User: The target is a bacterial DUF721 domain-containing protein: MRSLRELLERAAPPGVLEAARVLQAWEKVAGEDGLRADAEYRSGRLVLSASTSADAQELALRSESLRRRVNQHLGAEVVRELRVRSGTAR
The starting binder is a nanobody: QVQLVESGGGLAQAGGSLRLSCAASGRDLSLYLTAWFRQPPGKEREFVAAGTANNRNPYYADSVKGRFTISRDNAKNTVYLQMNSLKPEDTAVYYCAALESILSPSRDDLGYWGQGTQVTVSS

Folding the sequences together gives this model.
């Protein structure tokens, strides 16, 4: 019987496992810093949505550091761009 | 150790709706990839939907996109599959699954499956 990982690799749309890995890594980085933001990921782009403009500005100032730390947890340069918006992500 | 229990299956008419639930016990699913698979009669288990810790990054098989919605309620440690506009080809045993440690890729990753719930859609 194939493992769940193997089934996801073979049967799920491309990028499902990559997105799950990136979002788990983000949750780890966010937890280390006490940050709260909704996250979405597709094809190398991680988008963070903060509830206020002030929170979004702080995240944006730290965006390169956050991107690097997420990639450190992943062991590779998976996230190529980190974007920040204020409000609910679409 | 995580135990997954599906519920909400049954008989529906074409065009109808069902909501499947997957209650988890043992551990909080907050960092798990959760997924729904289905096995139609005489066919291999196929992917339906997947979601992560929040409700913002769902993935769907093309055959269910626009009709099914995966979601979760973290307070209840429960994942849902809302199934609308049901078709006879949606008839299958539906399985909930969770993958624990995706950051440490290994062939022995801890994946968990429920026992399945039957969905039958009559024409």
């Amino acid at each position: 019987m194939r493992s769940l990982r193997e089934l996801l690799e073979r049967a799920a749309p491309p990028g499902v496992l990559e997105a799950a890995r990136v979002l788990q890594a983000w949750e780890k980085v966010a937890g280390e810093d006490g940050l709260r933001a909704d996250a979405e990921y597709r094809s190398g782009r991680l988008v963070l949505s903060a509830s206020t403009s002030a929170d979004a500005q702080e995240l944006a100032l730290r965006s390169e550091s956050l991107r690097r730390r997420v990639n450190q947890h992943l062991g590779a340069e998976v996230v190529r761009e980190l974007r920040v918006r204020s409000g609910t992500a679409r | 150790q995580v135990q997954l229990v599906e519920s909400g299956g049954g008989l529906a008419q074409a065009g109808g709706s069902l909501r499947l639930s997957c209650a988890a016990s043992g551990r909080d699913l907050s960092l798990y990839l959760t997924a729904w698979f289905r096995q139609p009669p005489g066919k291999e288990r196929e992917f339906v939907a997947a979601g992560t810790a929040n409700n913002r990054n769902p993935y769907y098989a093309d055959s269910v996109k626009g009709r099914f919605t995966i979601s979760r309620d973290n307070a209840k440690n429960t994942v849902y599959l809302q199934m609308n506009s049901l078709k006879p080809e949606d008839t299958a045993v539906y399985y909930c699954a969770a993958l624990e440690s995706i950051l440490s890729p290994s062939r022995d990753d801890l994946g968990y499956w429920g026992q399945g719930t039957q969905v039958t859609v009559s024409s």
Where do they meet?

Expert: All structures and outcomes here come from computation, not experiment. Numbering is sequential along each chain, rather than by an antibody scheme. Binder framework residues Phe37, Phe47 and Trp113 cover a hydrophobic helix bearing target Leu4, Leu7 and Leu8. The CDR loops surround the next helix, around target Ala20 and Gln24, and CDR2 reaches target Asp38 and Glu40.

User: What do the binder mutations Ala53Ser and Ile102Val do?

Expert: The design ranks about the same, so the start remains the reference, the design to build on and beat. In CDR2, Ser53 only grazes target Leu23 and Glu27. In CDR3, Val102 loses isoleucine's packing, and its backbone hydrogen bond moves from target Gln24 to Arg21.

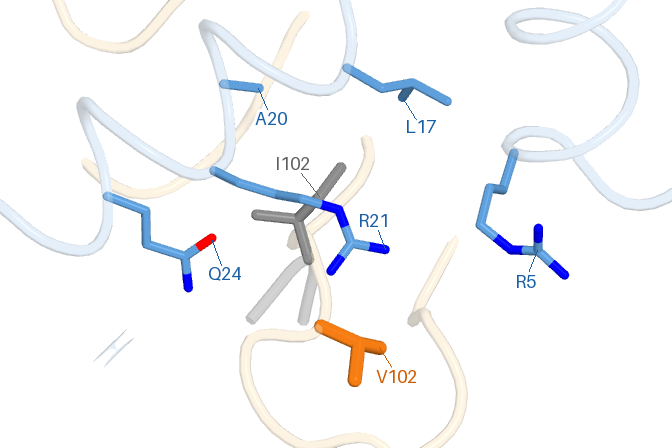
Ile102Val near target Arg21 and Gln24, with the old side chain gray, the new one orange and target residues blue. Throughout, dashed lines are the polar contacts of just the one model drawn; the discussion ignores those that don't recur across predictions.

User: And Leu29Thr with Ser30Asn?

Expert: This ranks better and becomes the reference. Neither CDR1 position holds a steady target contact before or after, so the benefit may be indirect. Nearby, binder Tyr32 now rests against target Gln24.

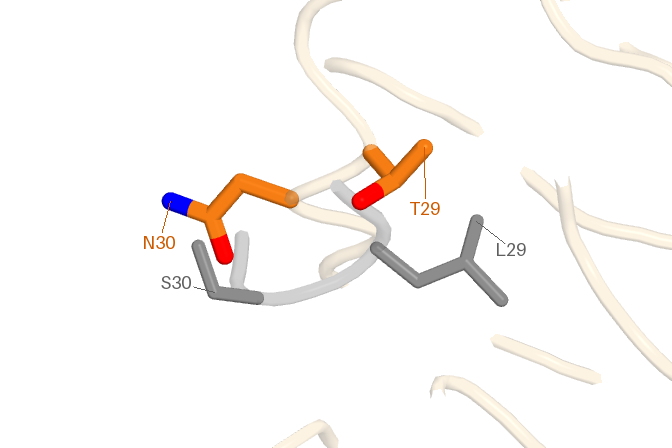
Leu29Thr and Ser30Asn, with no target residue close enough to draw.

User: What about Tyr32Pro and Asn55Met?

Expert: The ranking hardly moves. Proline keeps the contact with target Gln24, suggesting an aromatic ring is unnecessary there, and binder position 55 stays off the interface.

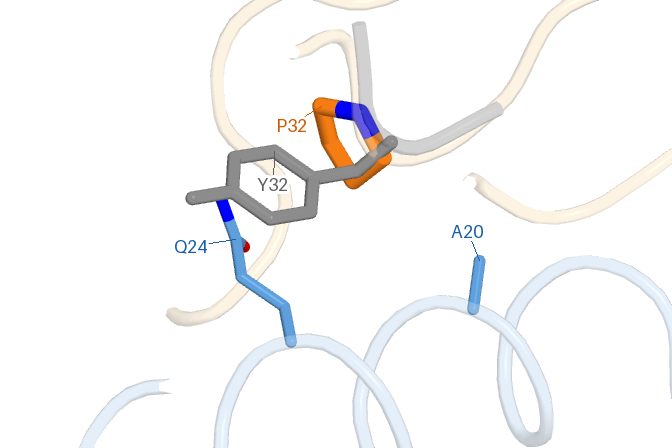
Tyr32Pro beside target Ala20 and Gln24.

User: Arg56Lys, Ala98Leu and Leu103Tyr?

Expert: Together they rank worse. Lys56 in CDR2 loses arginine's salt bridges to target Asp38 and Glu40. In CDR3, the bulkier Tyr103 reaches target His73 but leaves Arg21, Gln24 and Ala25, while binder position 98 remains marginal. Either loss could be responsible.

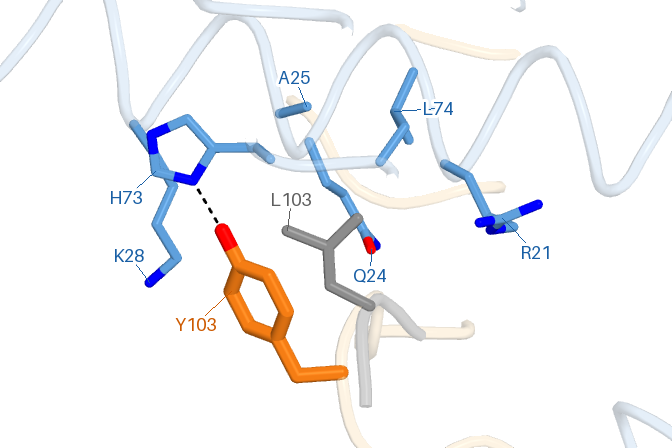
Leu103Tyr among target Arg21, Gln24, Lys28 and His73.

User: How does Arg56Lys fare with Leu33Val and Leu99Ile?

Expert: It ranks worse. The shorter Val33 in CDR1 merely brushes target Val16 and Ala20, where leucine fits closely, and Lys56 keeps a salt bridge only to target Asp38. Ile99 adds contact with target Arg5, apparently too little to compensate.

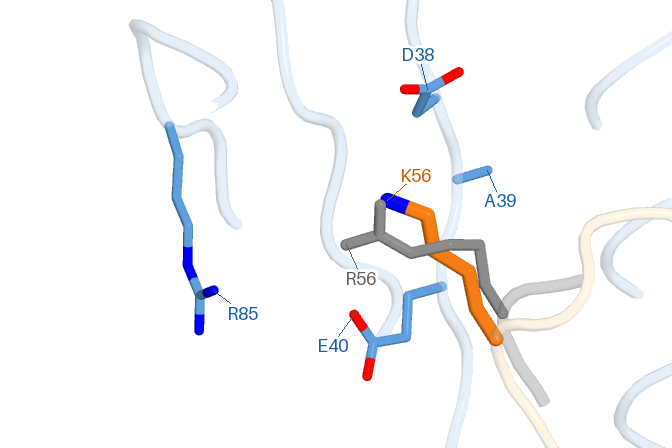
Arg56Lys near target Asp38, Glu40 and Arg85.

User: Tyr32Pro, Thr52Ile and Ile102Val?

Expert: This design ranks roughly level with the reference. Pro32 still meets target Gln24, Ile52 adds target Ala19, and Val102 retains its helix contacts. Binder Asn54 trades a hydrogen bond to target Ala39 for one to Glu27, so gains and losses may cancel.

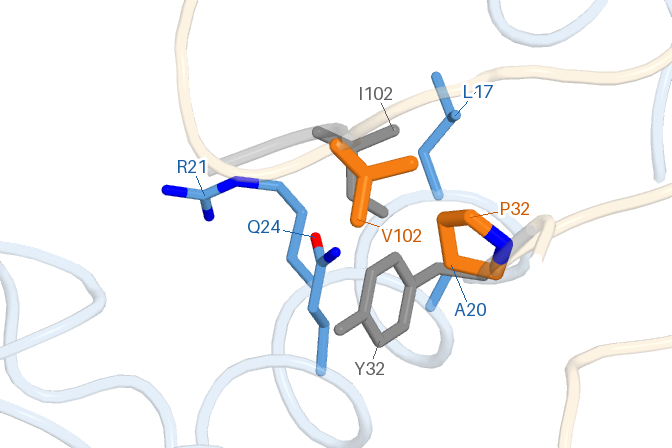
Ile102Val and Tyr32Pro around target Ala20, Arg21 and Gln24.

User: What happens with Leu33His and Asp108Ser?

Expert: The design ranks far worse. His33 hydrogen-bonds to the backbone of target Ala20 but loses Val16. Binder position 108 only skims target Arg5 either way, so the likelier cause is a polar ring entering a hydrophobic patch.

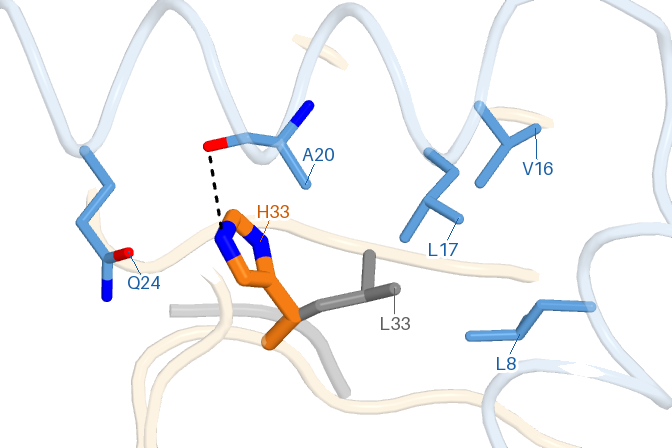
Leu33His among target Leu8, Val16, Leu17 and Ala20.

User: And Ala53Ser with Ile102Val on the current reference?

Expert: Now the pair ranks better and is carried forward. The Ser53 hydroxyl hydrogen-bonds to target Glu27, which alanine's side chain cannot do. Val102 lies against target Ala20, Arg21 and Gln24, with backbone hydrogen bonds to Arg21 and Gln24. The earlier CDR1 mutations seem to change how this pair settles.

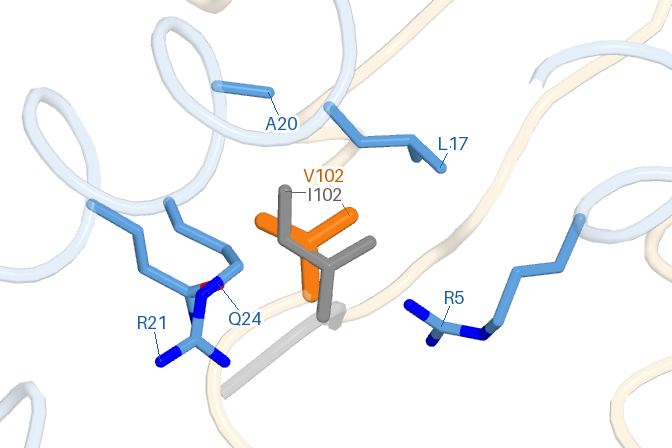
Ile102Val beside target Ala20, Arg21 and Gln24.

User: Ser53Asn, Tyr59Arg and Leu99Val?

Expert: These rank far worse. Asn53 loses the bond to target Glu27, while Val99 still touches target Leu4. Arg59 gives up tyrosine's packing against target Gly15 and Ala19 and brings positive charge near target Arg42, a plausible source of repulsion.

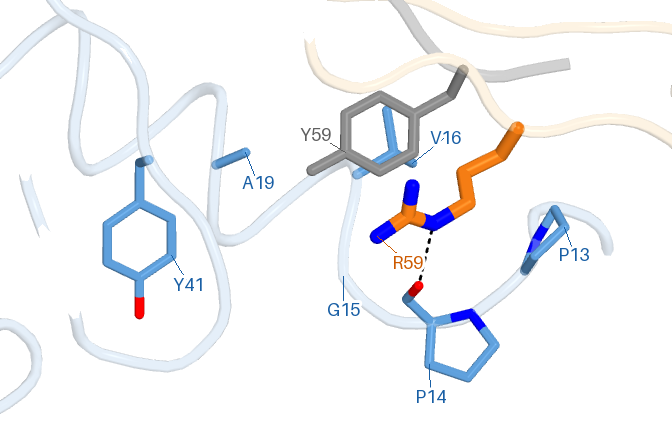
Tyr59Arg near target Pro13, Gly15, Val16 and Ala19.

User: How about Thr52Leu and Gly111Ala?

Expert: That design ranks far worse. Leu52 touches the same target residues as threonine, and Ala111 in CDR3 gains contact with target Leu4. Added bulk may displace neighbours, since binder Ser53 loses target Glu27 and binder Asn57 loses target Leu23.

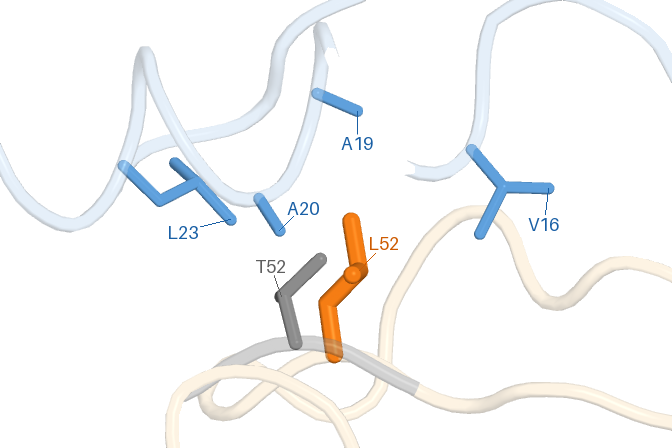
Thr52Leu facing target Ala19, Ala20 and Leu23.

User: Ala98Leu with Leu110Met?

Expert: It ranks worse. Leu98 gains no real hold on target Leu4. Met110 keeps the backbone hydrogen bond to that residue but loses contact with target Ser3. These modest changes leave the cause unclear.

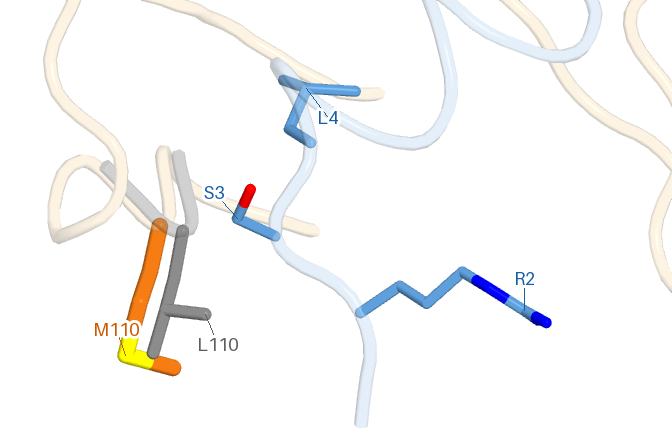
Leu110Met beside target Arg2, Ser3 and Leu4.

User: What of Tyr59Leu, Ala97Gly and Val102Glu?

Expert: The combination ranks far worse. Of tyrosine's partners, Leu59 retains only target Val16. Gly97 scarcely reaches target Leu4, and the charged Glu102 loses valine's hold on the helix. Each removes nonpolar contact, so all may contribute.

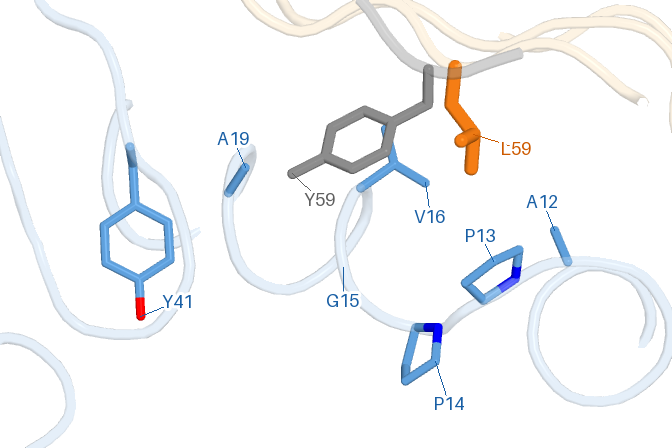
Tyr59Leu near target Pro13, Gly15, Val16 and Ala19.

User: Asn54Phe, Arg56Leu and Asp109Ser?

Expert: This ranks far worse than the reference. Phe54 cannot make asparagine's hydrogen bond to the backbone of target Ala39, and Leu56 abandons target Asp38 and Glu40. Ser109 reduces a salt bridge with target Arg5 to a hydrogen bond. Lost charge pairing probably matters.

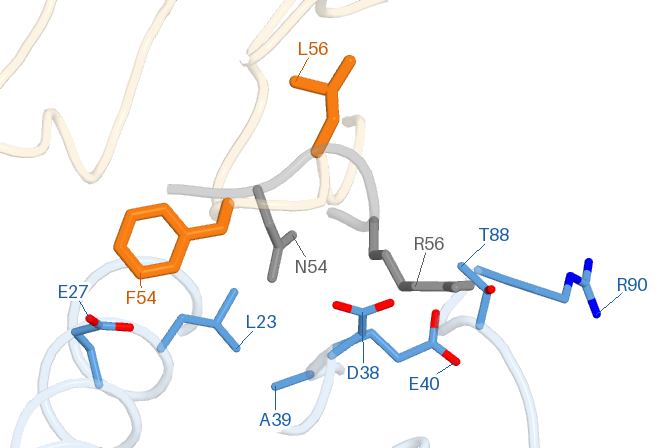
Arg56Leu and Asn54Phe near target Glu27, Asp38, Ala39 and Glu40.

User: And Ser53Asn with Arg107His?

Expert: The rank is essentially unchanged. Asn53 drops the bond to target Glu27, suggesting that it is dispensable here. Binder position 107, previously out of contact, just grazes target Ser3.

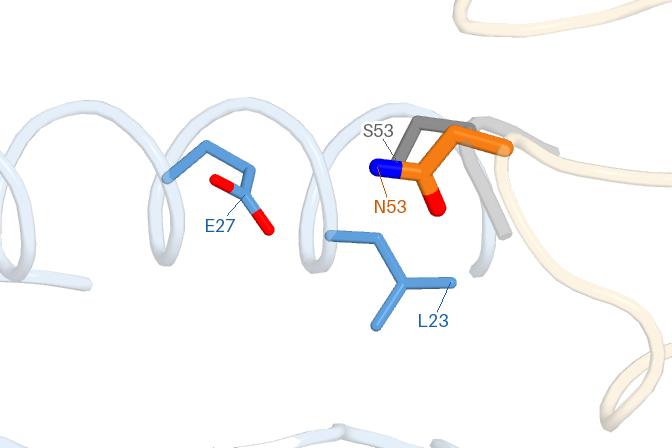
Ser53Asn beside target Leu23 and Glu27.

User: Tyr32His and Thr52Trp?

Expert: They rank worse. His32 gains hydrogen bonds to the backbone of target Ala20 and Gln24, and Trp52 keeps threonine's partners. However, binder Leu33 loses target Leu17 and binder Asn57 loses target Leu23 and Ala39, perhaps because the large indole crowds its neighbours.

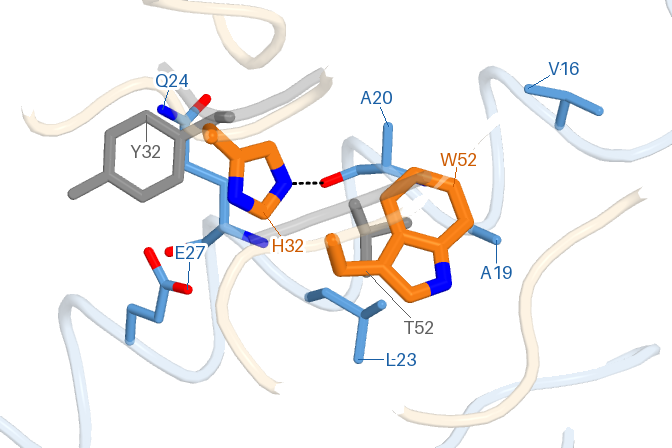
Tyr32His and Thr52Trp along target Ala19, Ala20, Leu23 and Gln24.

User: What do Arg56Pro and Leu103Glu give?

Expert: A design that ranks far worse. Pro56 has no charge to pair with target Asp38 and Glu40. Glu103 loses leucine's contacts with target Arg21, Gln24, Ala25 and Lys28. Despite its positive charges, that stretch seems to prefer a nonpolar partner.

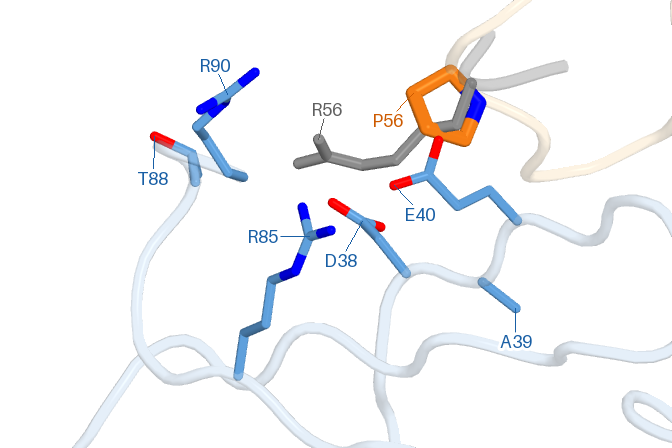
Arg56Pro near target Asp38, Ala39 and Glu40.

User: Leu110Tyr and Gly111Ile?

Expert: The pair ranks far worse. Ile111 gains contact with target Ser3 and Leu4, but Tyr110 disengages, losing the backbone hydrogen bond to target Leu4. Larger side chains may keep the two backbones apart.

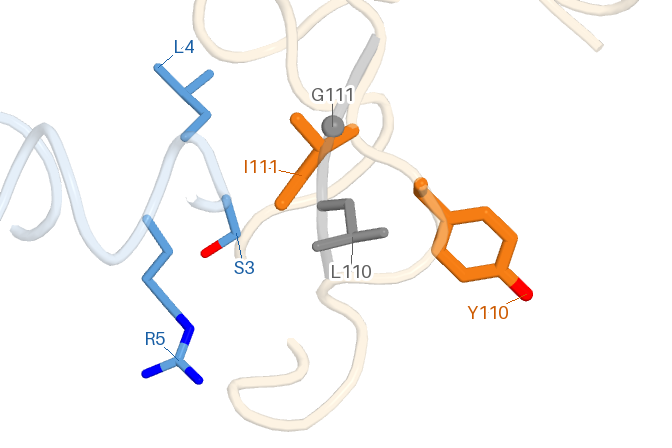
Leu110Tyr and Gly111Ile near target Ser3, Leu4 and Arg5, with the old binder laid onto the new pose.

User: How about Tyr32Pro with Thr52Gly?

Expert: It ranks on a par with the reference. Pro32 maintains contact with target Gln24, while Gly52 gives up target Ala19, Ala20 and Leu23. Threonine's packing therefore appears inessential, at least alongside this proline.

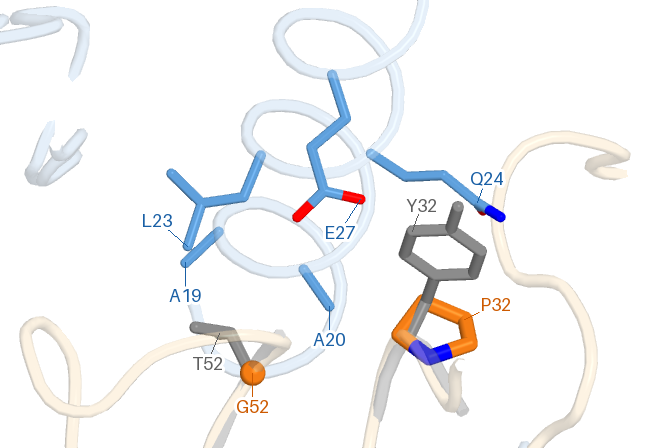
Tyr32Pro and Thr52Gly beside target Ala19, Ala20, Leu23 and Gln24.

User: And Tyr32Pro with Ser101Asp and Arg107Pro?

Expert: This ranks better and becomes the reference. Pro32 and Asp101 preserve their predecessors' contact and hydrogen bond, respectively, with target Gln24, and Pro107 only brushes target Ser3. The contacts do not explain the gain. Stiffer loops or a more negative binder might help, but no mutation is isolated.

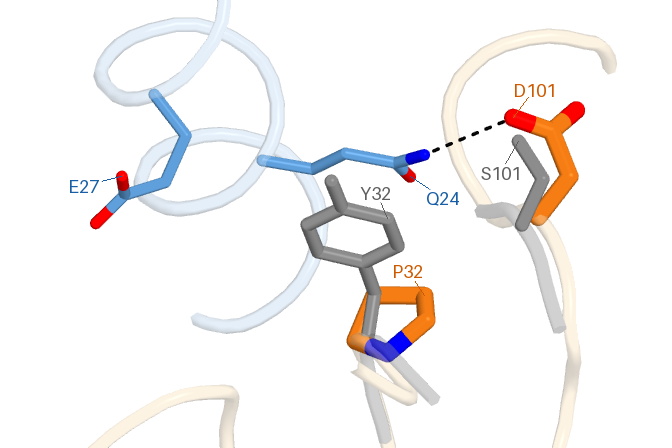
Tyr32Pro and Ser101Asp near target Gln24 and Glu27.

User: Which design is best overall?

Expert: That one, which ranks far better than the start. It carries Leu29Thr, Ser30Asn, Tyr32Pro, Ala53Ser, Ser101Asp, Ile102Val and Arg107Pro: QVQLVESGGGLAQAGGSLRLSCAASGRDTNLPLTAWFRQPPGKEREFVAAGTSNNRNPYYADSVKGRFTISRDNAKNTVYLQMNSLKPEDTAVYYCAALEDVLSPSPDDLGYWGQGTQVTVSS

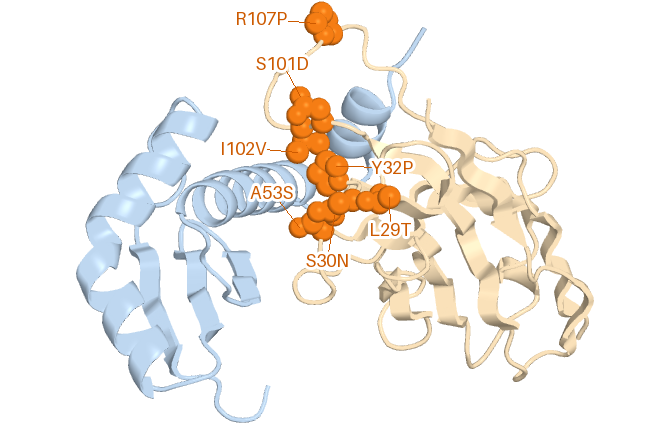
The final complex, with the target pale blue, the binder pale orange and side chains that differ from the start as orange spheres.

User: What does this target want from a binder?

Expert: The predictions favor a hydrophobic core with polar anchors around it. Binder Phe37, Phe47 and Trp113, never varied, cover the target's first helix alongside Ala97 and Leu99. The next helix suits aliphatic side chains at binder Leu33, Val102 and Leu103, while binder Tyr59 lays its ring against the loop leading into it.

At the edges, they favor binder Arg56 against target Asp38 and Glu40, and binder Asp109 against target Arg5. Hydrogen bonds to the target's backbone come from binder Asn54, Asn57 and the main chain around Leu110.

They disfavor designs that put polar or charged side chains at binder positions 33, 102 or 103, replace Arg56 or Tyr59, enlarge positions 110 and 111, or place leucine or tryptophan at 52, although isoleucine and glycine are tolerated there. Because the mutations come in groups, these preferences are inferences. The predicted gains come from keeping the anchors and adjusting the loops around them.